The target is a glucosyltransferase from the lamiids, a large group of flowering plants, and the chain shown may be only one domain of it. Enzymes of this kind attach glucose to other molecules.

Target sequence: MNWLDEQEPNSVIFVSFGTTTTFSDEQIKEIAIGLEKSEQRFIWVLREADKGNIFTGESREVELPERYEERVGKRGLIVRDWAPQLEILGHESTGGFMSHCGWNSCMESISMGVPILAWPMHSDQPRNAVLVTEVLKIGVELRDWAKRDELVSSVAVAECVKRLMDSAEGDEMRKRVMELSKSVVDGGGSGREMASFIAHITR

The binder is a nanobody, a single small antibody domain that reaches its target mainly through three loops, CDR1, CDR2 and CDR3.

Starting design: QVQLVESGGGLVQPGGSLRLSCAASRSRYKPLYRGWYRQAPGKERESVASHDTYGSTDYADSVKGRFTISRDNAKNTVYLQMNSLKPEDTAVYYCTTYLAIGGTRSWGQGTQVTVSS

Modelled complex:
């Protein structure tokens, strides 16, 4: 939390894929390089579970690229254990959320007024990704579900992060999701609006 | 947790103008909106004007066209420009901020506005 307090408003992307997601060693390296190339500030929750799958079939854990943490310096923060997701999303410095789009994570992001880079992995996540990117228009599809067996390159990661964090399109998404957050939370209709929102997205 | 400091109140003749300021301490968390309420003696506190983080404004009917809310994000300050003041505008004016996380509202200590001959 202290690191976030030092950052400019809406300048940080929060990266977390939930508790059940596993990535190949190669995919983790592409995410790491993409975040570095984006030149954006980030917090990345990188737990041992996220490193579970070995692309080559070996049991070894994937290391981050050589001198990665040194190169990103104070621009990036790697969290290898627990991170208070709701408090991070609610922080004034947090301007984006790269997420697997689990339902609870989508709801928390919307409630805190944070747009989403969608990386659906399984379950209801592809539907949730469509909701946030196409229906609500508060996110960008980073991982194309139709191409879910393909590696997401560091170039694609960097371009989408920049599109969300450092562009007029991203600024409009932040405005739109904050308007949505206000209509859900503010005023005498907040509980009713949440129920209506839930009914809409579960159709 | 947000500390709010109002200033700019005072005594003014009918038809006069005042500008209220509300400086907020930096909050770790995103605000949904900031605004002004007022409370006249013997009356309930009522909303006067609000400004959300999206730039949308809302005003009480009794002040529309006379009062303007604005903000300076660099100074974390919200303003209430009050023109064409009437004796019925006499009240303690309170600044408020509503935060997204936890749904919490903070209040300032209030500043007195008196419109009298």
């Amino acid at each position: 939390m202290n690191w976030l307090d030092e950052q400019e408003p809406n300048s940080v992307i929060f990266v977390s894929f939930g508790t059940t997601t596993t990535f190949s060693d190669e995919q983790i390296k592409e995410i790491a390089i993409g975040l570095e190339k984006s030149e954006q500030r980030f917090i990345w929750v990188l737990r041992e579970a996220d490193k579970g799958n070995i692309f080559t079939g070996e049991s070894r854990e994937v290391e981050l690229p050589e001198r990665y943490e040194e190169r990103v310096g104070k621009r990036g923060l790697i969290v290898r254990d627990w991170a208070p997701q709701l408090e991070i999303l609610g922080h004034e410095s947090t301007g984006g959320f790269m997420s697997h789009c689990g339902w609870n994570s989508c709801m928390e992001s919307i409630s805190m007024g944070v747009p989403i880079l969608a990386w659906p992995m399984h379950s209801d996540q592809p539907r949730n990704a469509v909701l946030v990117t196409e229906v609500l228009k508060i996110g960008v599809e980073l991982r194309d579900w139709a191409k879910r067996d393909e590696l997401v390159s560091s170039v694609a990661v960097a371009e989408c992060v920049k599109r969300l964090m450092d562009s007029a399109e991203g600024d409009e998404m932040r405005k739109r999701v904050m308007e949505l957050s206000k209509s859900v939370v503010d005023g005498g209709g907040s509980g009713r609006e949440m129920a209506s929102f839930i009914a809409h997205i579960t159709r | 947790q947000v500390q709010l400091v109002e200033s700019g109140g005072g005594l003014v003749q009918p038809g006069g103008s005042l500008r209220l300021s509300c400086a907020a301490s930096r909050s770790r968390y995103k605000p949904l909106y900031r605004g002004w309420y007022r409370q006249a003696p013997g009356k309930e506190r009522e909303s006067v004007a609000s400004h959300d983080t999206y730039g949308s404004t809302d005003y009480a009917d009794s002040v529309k066209g006379r009062f303007t809310i604005s903000r300076d994000n660099a100074k974390n300050t919200v303003y209430l420009q009050m023109n064409s003041l009437k004796p019925e505008d006499t009240a303690v004016y309170y600044c408020t901020t509503y935060l997204a996380i936890g749904g919490t509202r903070s209040w300032g200590q209030g500043t007195q506005v008196t419109v009298s001959s």

Every structure and every change in binding described here is computed, not measured at the bench.

How does the starting design sit? In the model, its loops lie over a patch of helices and neighbouring loops. In CDR1, the binder's Arg28 forms a salt bridge with the target's Asp5, and the Lys30 side chain hydrogen-bonds to the backbone of Leu89, His91 and Thr94. Leu32 rests against Val185. In CDR2, Asp52 pairs with Lys182 and Tyr54 lies on Met178. In CDR3, Tyr98 meets Val185, while Ile101 touches Glu87 and Met112.

### Step 1: Ala100 and Arg105

What happens when two CDR3 residues change together, Ala100 to Leu and Arg105 to Gln? The modelled interaction gets stronger, and this version becomes the parent. Ala100 only grazes Ser111 and Met112, whereas Leu100 packs against Met112 and Met178. A larger hydrophobic side chain probably suits those two methionines. Residue 105 has no lasting contact before or after, but since the replacements arrive together, its share remains unknown.

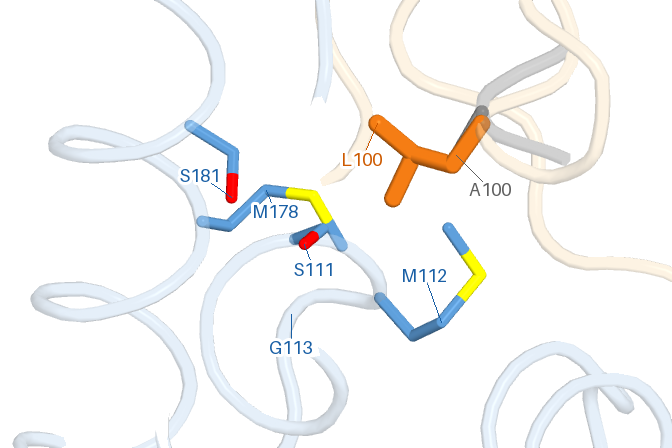
Ala100 to Leu in close-up, with the old side chain gray, the new one orange and target residues including Met112 and Met178 blue. The close-ups each come from a single predicted structure, whose polar contacts are dashed; some don't hold up in repeat predictions, and the text doesn't count them.

### Step 2: Ile101

Can a change of shape alone matter? Take Ile101 to Leu, in CDR3. Predicted binding is essentially unchanged, so the parent stays. Ile101 touches Glu87 and Met112; Leu101 keeps both and adds Leu86. The two side chains are equally greasy and similar in size, which may be why so little shifts.

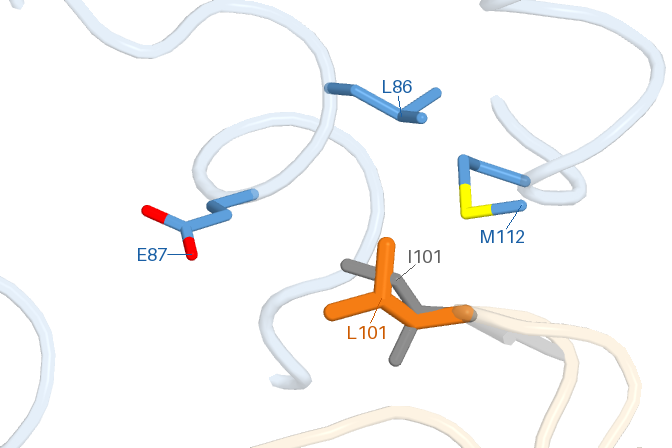
Ile101 to Leu beside the target's Leu86, Glu87 and Met112.

### Step 3: Leu99

What if a CDR3 residue that touches nothing on the target turns polar, Leu99 to Asn? Predicted binding is much weaker, and the parent is kept. Leu99 has no steady partner across the interface, and with Asn99 the model no longer settles on a dependable placement. The contacts therefore offer no explanation; any cause may lie within the binder itself.

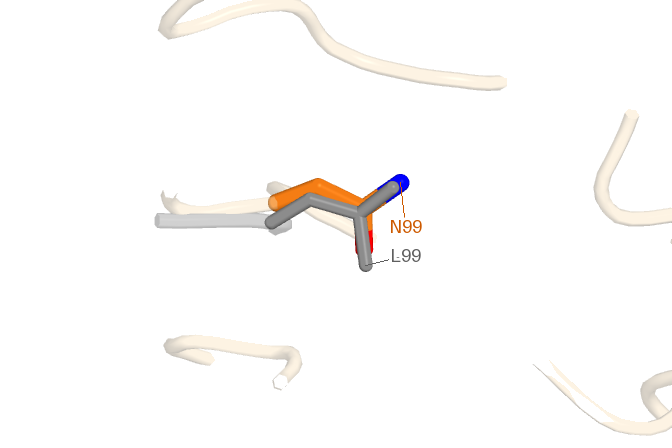
Leu99 to Asn, with no target residue close enough to be drawn.

### Step 4: Lys30, Tyr54 and Leu100

Now one replacement in each loop: Lys30 to Ile, Tyr54 to Leu and Leu100 to Ile. How does the set fare? The modelled interaction becomes far weaker, and the parent stands. In the parent, Lys30 hydrogen-bonds to the backbone of Leu89, His91 and Thr94, Tyr54 lies on Arg174, Lys175 and Met178, and Leu100 packs on Met112 and Met178. No reliable arrangement emerges for the variant. Ile30 cannot form the side-chain hydrogen bonds of Lys30, a likely handicap, but the step cannot divide the blame among three replacements.

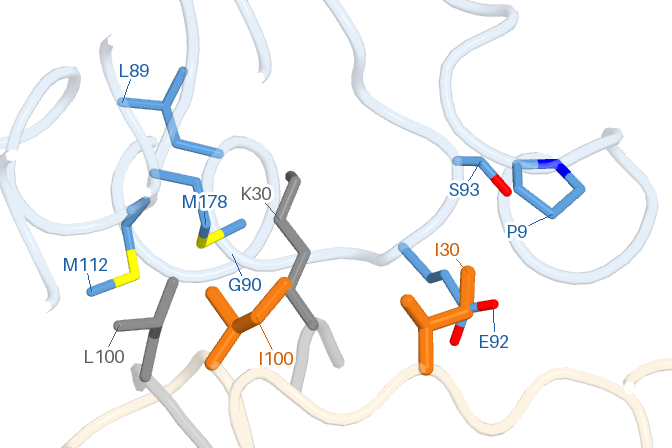
Lys30 to Ile and Leu100 to Ile, laid onto the earlier design's pose, near target residues including Leu89, Gly90, Met112 and Met178.

### Step 5: Tyr98 and Ile101

Would a positive charge serve at CDR3 position 98? Here Tyr98 to Arg is paired with Ile101 to Val. Predicted binding is much weaker, and the parent remains. Tyr98 rests on Val185, and Ile101 on Glu87 and Met112; the variant has no trustworthy placement to compare. A charged side chain is probably a poor match for the hydrophobic Val185, although the shorter Val101 may also contribute.

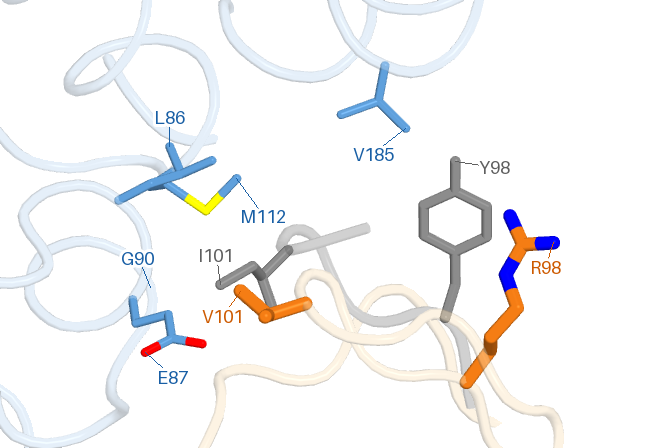
Tyr98 to Arg and Ile101 to Val, near target residues including Glu87, Met112 and Val185.

### Step 6: Lys30

What is left if the CDR1 lysine loses its whole side chain, Lys30 to Gly? Very little: the modelled interaction gets far weaker, and the parent is retained. The Lys30 side chain reaches the backbone of Leu89, His91 and Thr94, while its own backbone bonds with that of Gly90. Gly30 has no side chain with which to make the first set of bonds, the probable reason for the loss. This time the replacement stands alone, so the effect belongs to position 30.

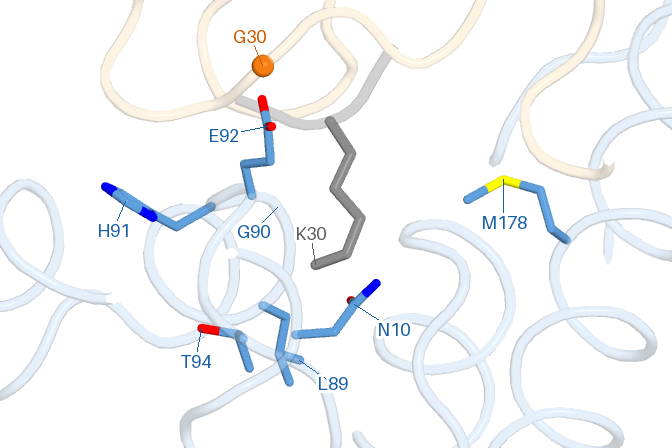
Lys30 to Gly, laid onto the earlier design's pose, near target residues including Leu89, Gly90, His91 and Thr94.

### Step 7: Ser27

Does an additional salt bridge help? Consider Ser27 to Arg, at the edge of CDR1. Predicted binding barely moves, and the parent stays in place. Ser27 just brushes Glu92; Arg27 forms a salt bridge with it, touches Pro9 and hydrogen-bonds to the backbone of Gln7. Nearby, Lys30 gains packing on Gly90 and Thr53 on Met178, but Tyr29 loses its contact with Gly90. The contact list does not show why these gains bring no clear benefit.

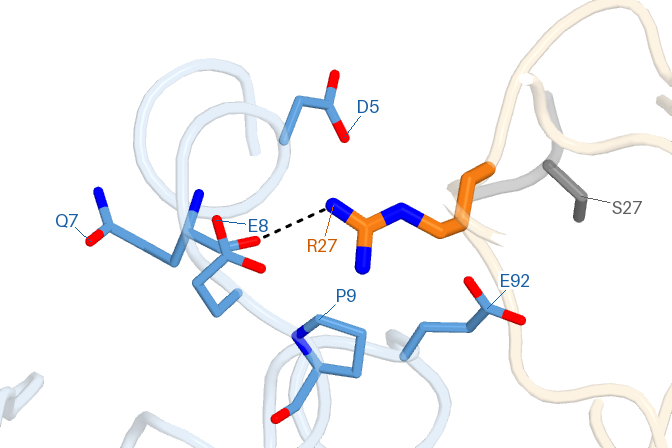
Ser27 to Arg beside target residues including Gln7, Pro9 and Glu92.

### Step 8: Arg28 and Lys30

Can CDR1 manage with smaller, less charged side chains, Arg28 to Thr and Lys30 to His? Predicted binding drops sharply, and the parent is unchanged. Arg28 has a salt bridge with Asp5 and backbone hydrogen bonds to His91 and Glu92; Lys30 holds the backbone of Leu89, His91 and Thr94. The variant gives no dependable pose. Thr28 carries no charge to pair with Asp5, which plausibly hurts, but the two replacements cannot be separated.

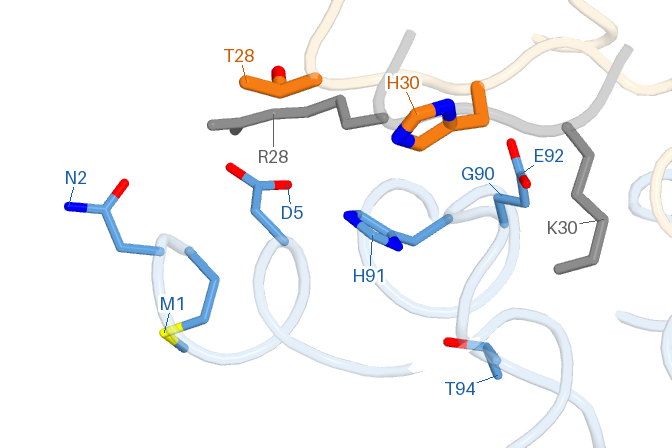
Arg28 to Thr and Lys30 to His, near target residues including Asp5, Gly90, His91 and Thr94.

### Step 9: Gly102

What does a side chain add where CDR3 has none, Gly102 to Leu? The modelled interaction gets stronger, and Leu102 is carried into the new parent. Yet neither Gly102 nor Leu102 makes a steady contact with the target. The improvement has no visible source at the interface; an effect on the loop itself is possible, but unproven.

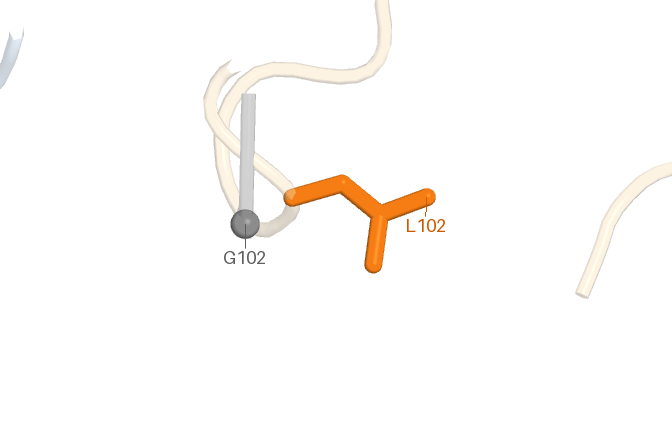
Gly102 to Leu, with no target residue close enough to be drawn.

### Step 10: Tyr98 and Ile101

Is lysine more welcome at position 98 than arginine? Try Tyr98 to Lys together with Ile101 to Pro. Predicted binding is again much weaker, and the parent holds. The contacts at stake are Tyr98 on Val185 and Ile101 on Glu87 and Met112, and the model finds no firm placement for the variant. Charge facing Val185 is again a reasonable suspect, but Pro101 arrives at the same time and could be responsible.

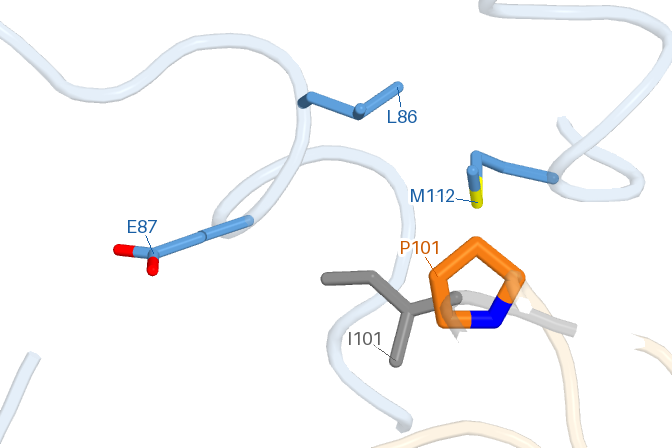
Ile101 to Pro near the target's Leu86, Glu87 and Met112.

### Step 11: Ile101

Does Ile101 to Leu behave the same now that Leu102 is its neighbour? Not quite: predicted binding is weaker, and the parent keeps Ile101. Leu101 still touches Glu87 and Met112 and adds Leu86, while Tyr29 gains a hydrogen bond to Glu87. On contacts alone, this should look favourable, so they do not account for the result.

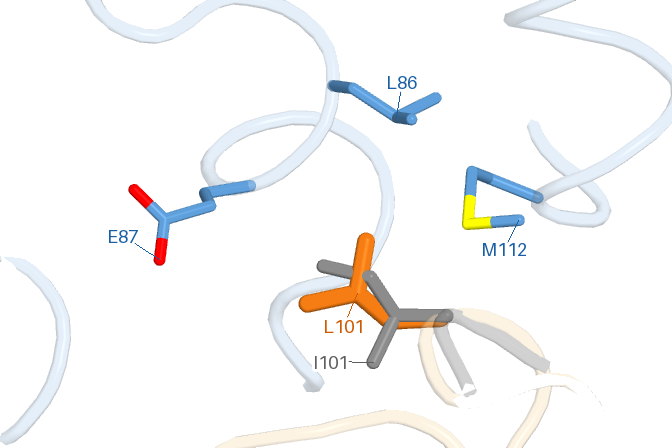
Ile101 to Leu in the newer parent, beside Leu86, Glu87 and Met112 of the target.

### Step 12: Leu32

Could an aromatic ring do the work of a CDR1 leucine, Leu32 to Tyr? The modelled interaction is far weaker, and the parent is untouched. Leu32 packs on Lys182 and Val185, but Tyr32 yields no settled pose. The larger, more polar side chain probably fits less well here.

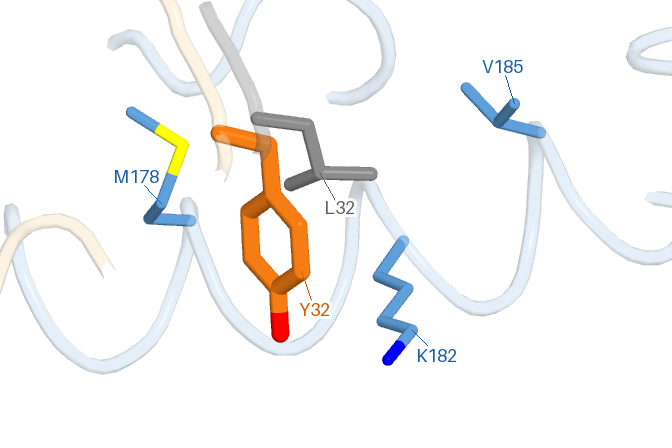
Leu32 to Tyr near the target's Met178, Lys182 and Val185.

### Step 13: Leu32

Then what about a smaller ring, Leu32 to His? Predicted binding is much weaker once more, and the parent continues. The same packing on Lys182 and Val185 is at stake, and again no reliable placement appears. Like tyrosine, histidine is aromatic and more polar than leucine, so this spot seems to favour a greasy, non-aromatic side chain.

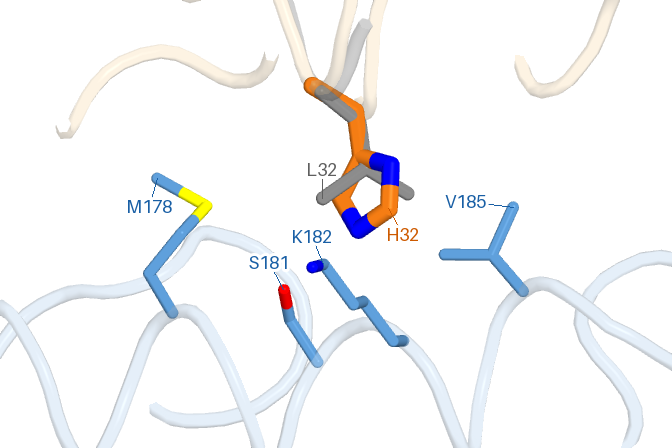
Leu32 to His near the target's Met178, Ser181, Lys182 and Val185.

### Step 14: Asp52

Should a CDR2 acid facing a lysine give way to a hydrophobic residue, Asp52 to Leu? Predicted binding is stronger, and Leu52 enters the parent. Asp52 by now only skims Lys182, despite their opposite charges. Leu52 packs on Met178, Glu179 and Lys182, a broader contact that probably outweighs the lost charge. Around it, Leu32 gains Ser181, Tyr33 gains Lys182 and Tyr54 gains Asn10.

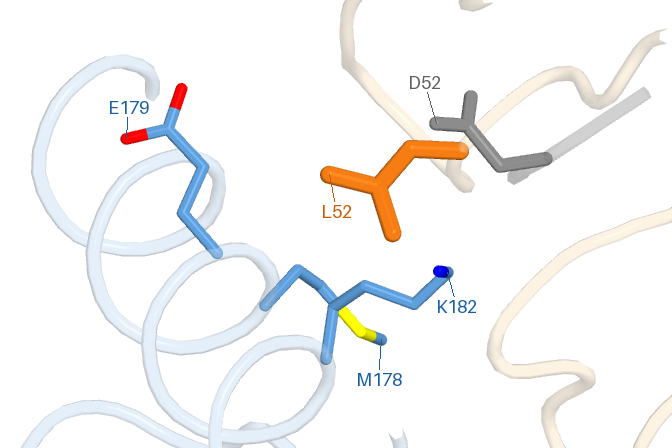
Asp52 to Leu beside the target's Met178, Glu179 and Lys182.

### Step 15: Pro31, Leu99 and Ile101

Can replacements seen before behave differently in company? Pro31 to Leu, in CDR1, joins Leu99 to Asn and Ile101 to Leu, in CDR3. The modelled interaction gets stronger, and all three are carried forward. Residue 31 makes only slight contact, first with Met178 and then with Glu92, and residue 99 still has no steady partner. Leu101 adds Leu86 to Glu87 and Met112, and Tyr29 hydrogen-bonds to Glu87, while Tyr33 loses Lys182 and Tyr54 loses Arg174. Asn99 and Leu101 each failed to help alone in earlier parents, so the benefit appears to depend on context, and no single replacement can claim it.

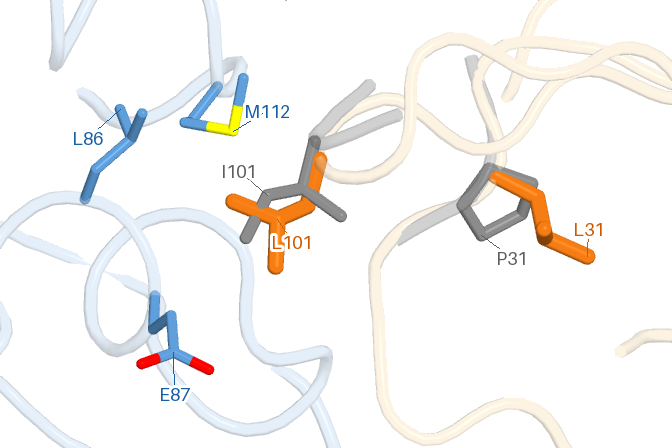
Pro31 to Leu and Ile101 to Leu, with the target's Leu86, Glu87 and Met112.

### The design that results

The last parent is the best design overall, and its predicted binding is much stronger than that of the starting design.

Final design: QVQLVESGGGLVQPGGSLRLSCAASRSRYKLLYRGWYRQAPGKERESVASHLTYGSTDYADSVKGRFTISRDNAKNTVYLQMNSLKPEDTAVYYCTTYNLLLGTQSWGQGTQVTVSS

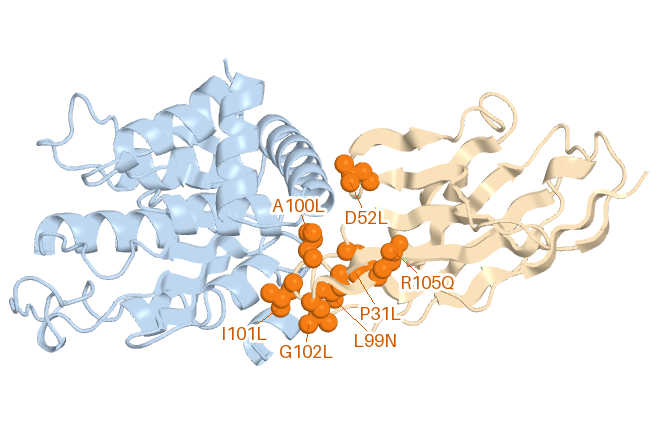
The whole final complex, with the target pale blue, the binder pale orange and the side chains that differ from the start shown as orange spheres.

### What this target wants from a binder

Which positions carry the interface? In CDR1, the predictions favor Lys30, whose side chain holds the backbone of Leu89, His91 and Thr94. Glycine there is costly on its own; isoleucine and histidine fail only in combinations. Arg28 pairs with Asp5 and looks worth keeping, though it is tested only alongside a change at 30. Position 32 favors leucine against Met178, Ser181, Lys182 and Val185, and both tyrosine and histidine do badly.

Around Met178 and Met112, hydrophobic side chains do well. Leu52 has the clearest support, having been tested alone; Leu100 shares its step with Gln105. Tyr54 also touches Met178, but its only replacement comes within a failed trio.

Tyr98 appears to suit Val185, and arginine or lysine there is best avoided, with the caution that residue 101 changes each time too. Position 101 accepts isoleucine or leucine, depending on its surroundings; valine and proline appear only in failed pairs.

And the positions that touch nothing? Leu102 helps and Asn99 changes its effect with context, so residues away from the interface deserve testing as well. Extra contacts, as Arg27 shows, do not guarantee stronger predicted binding.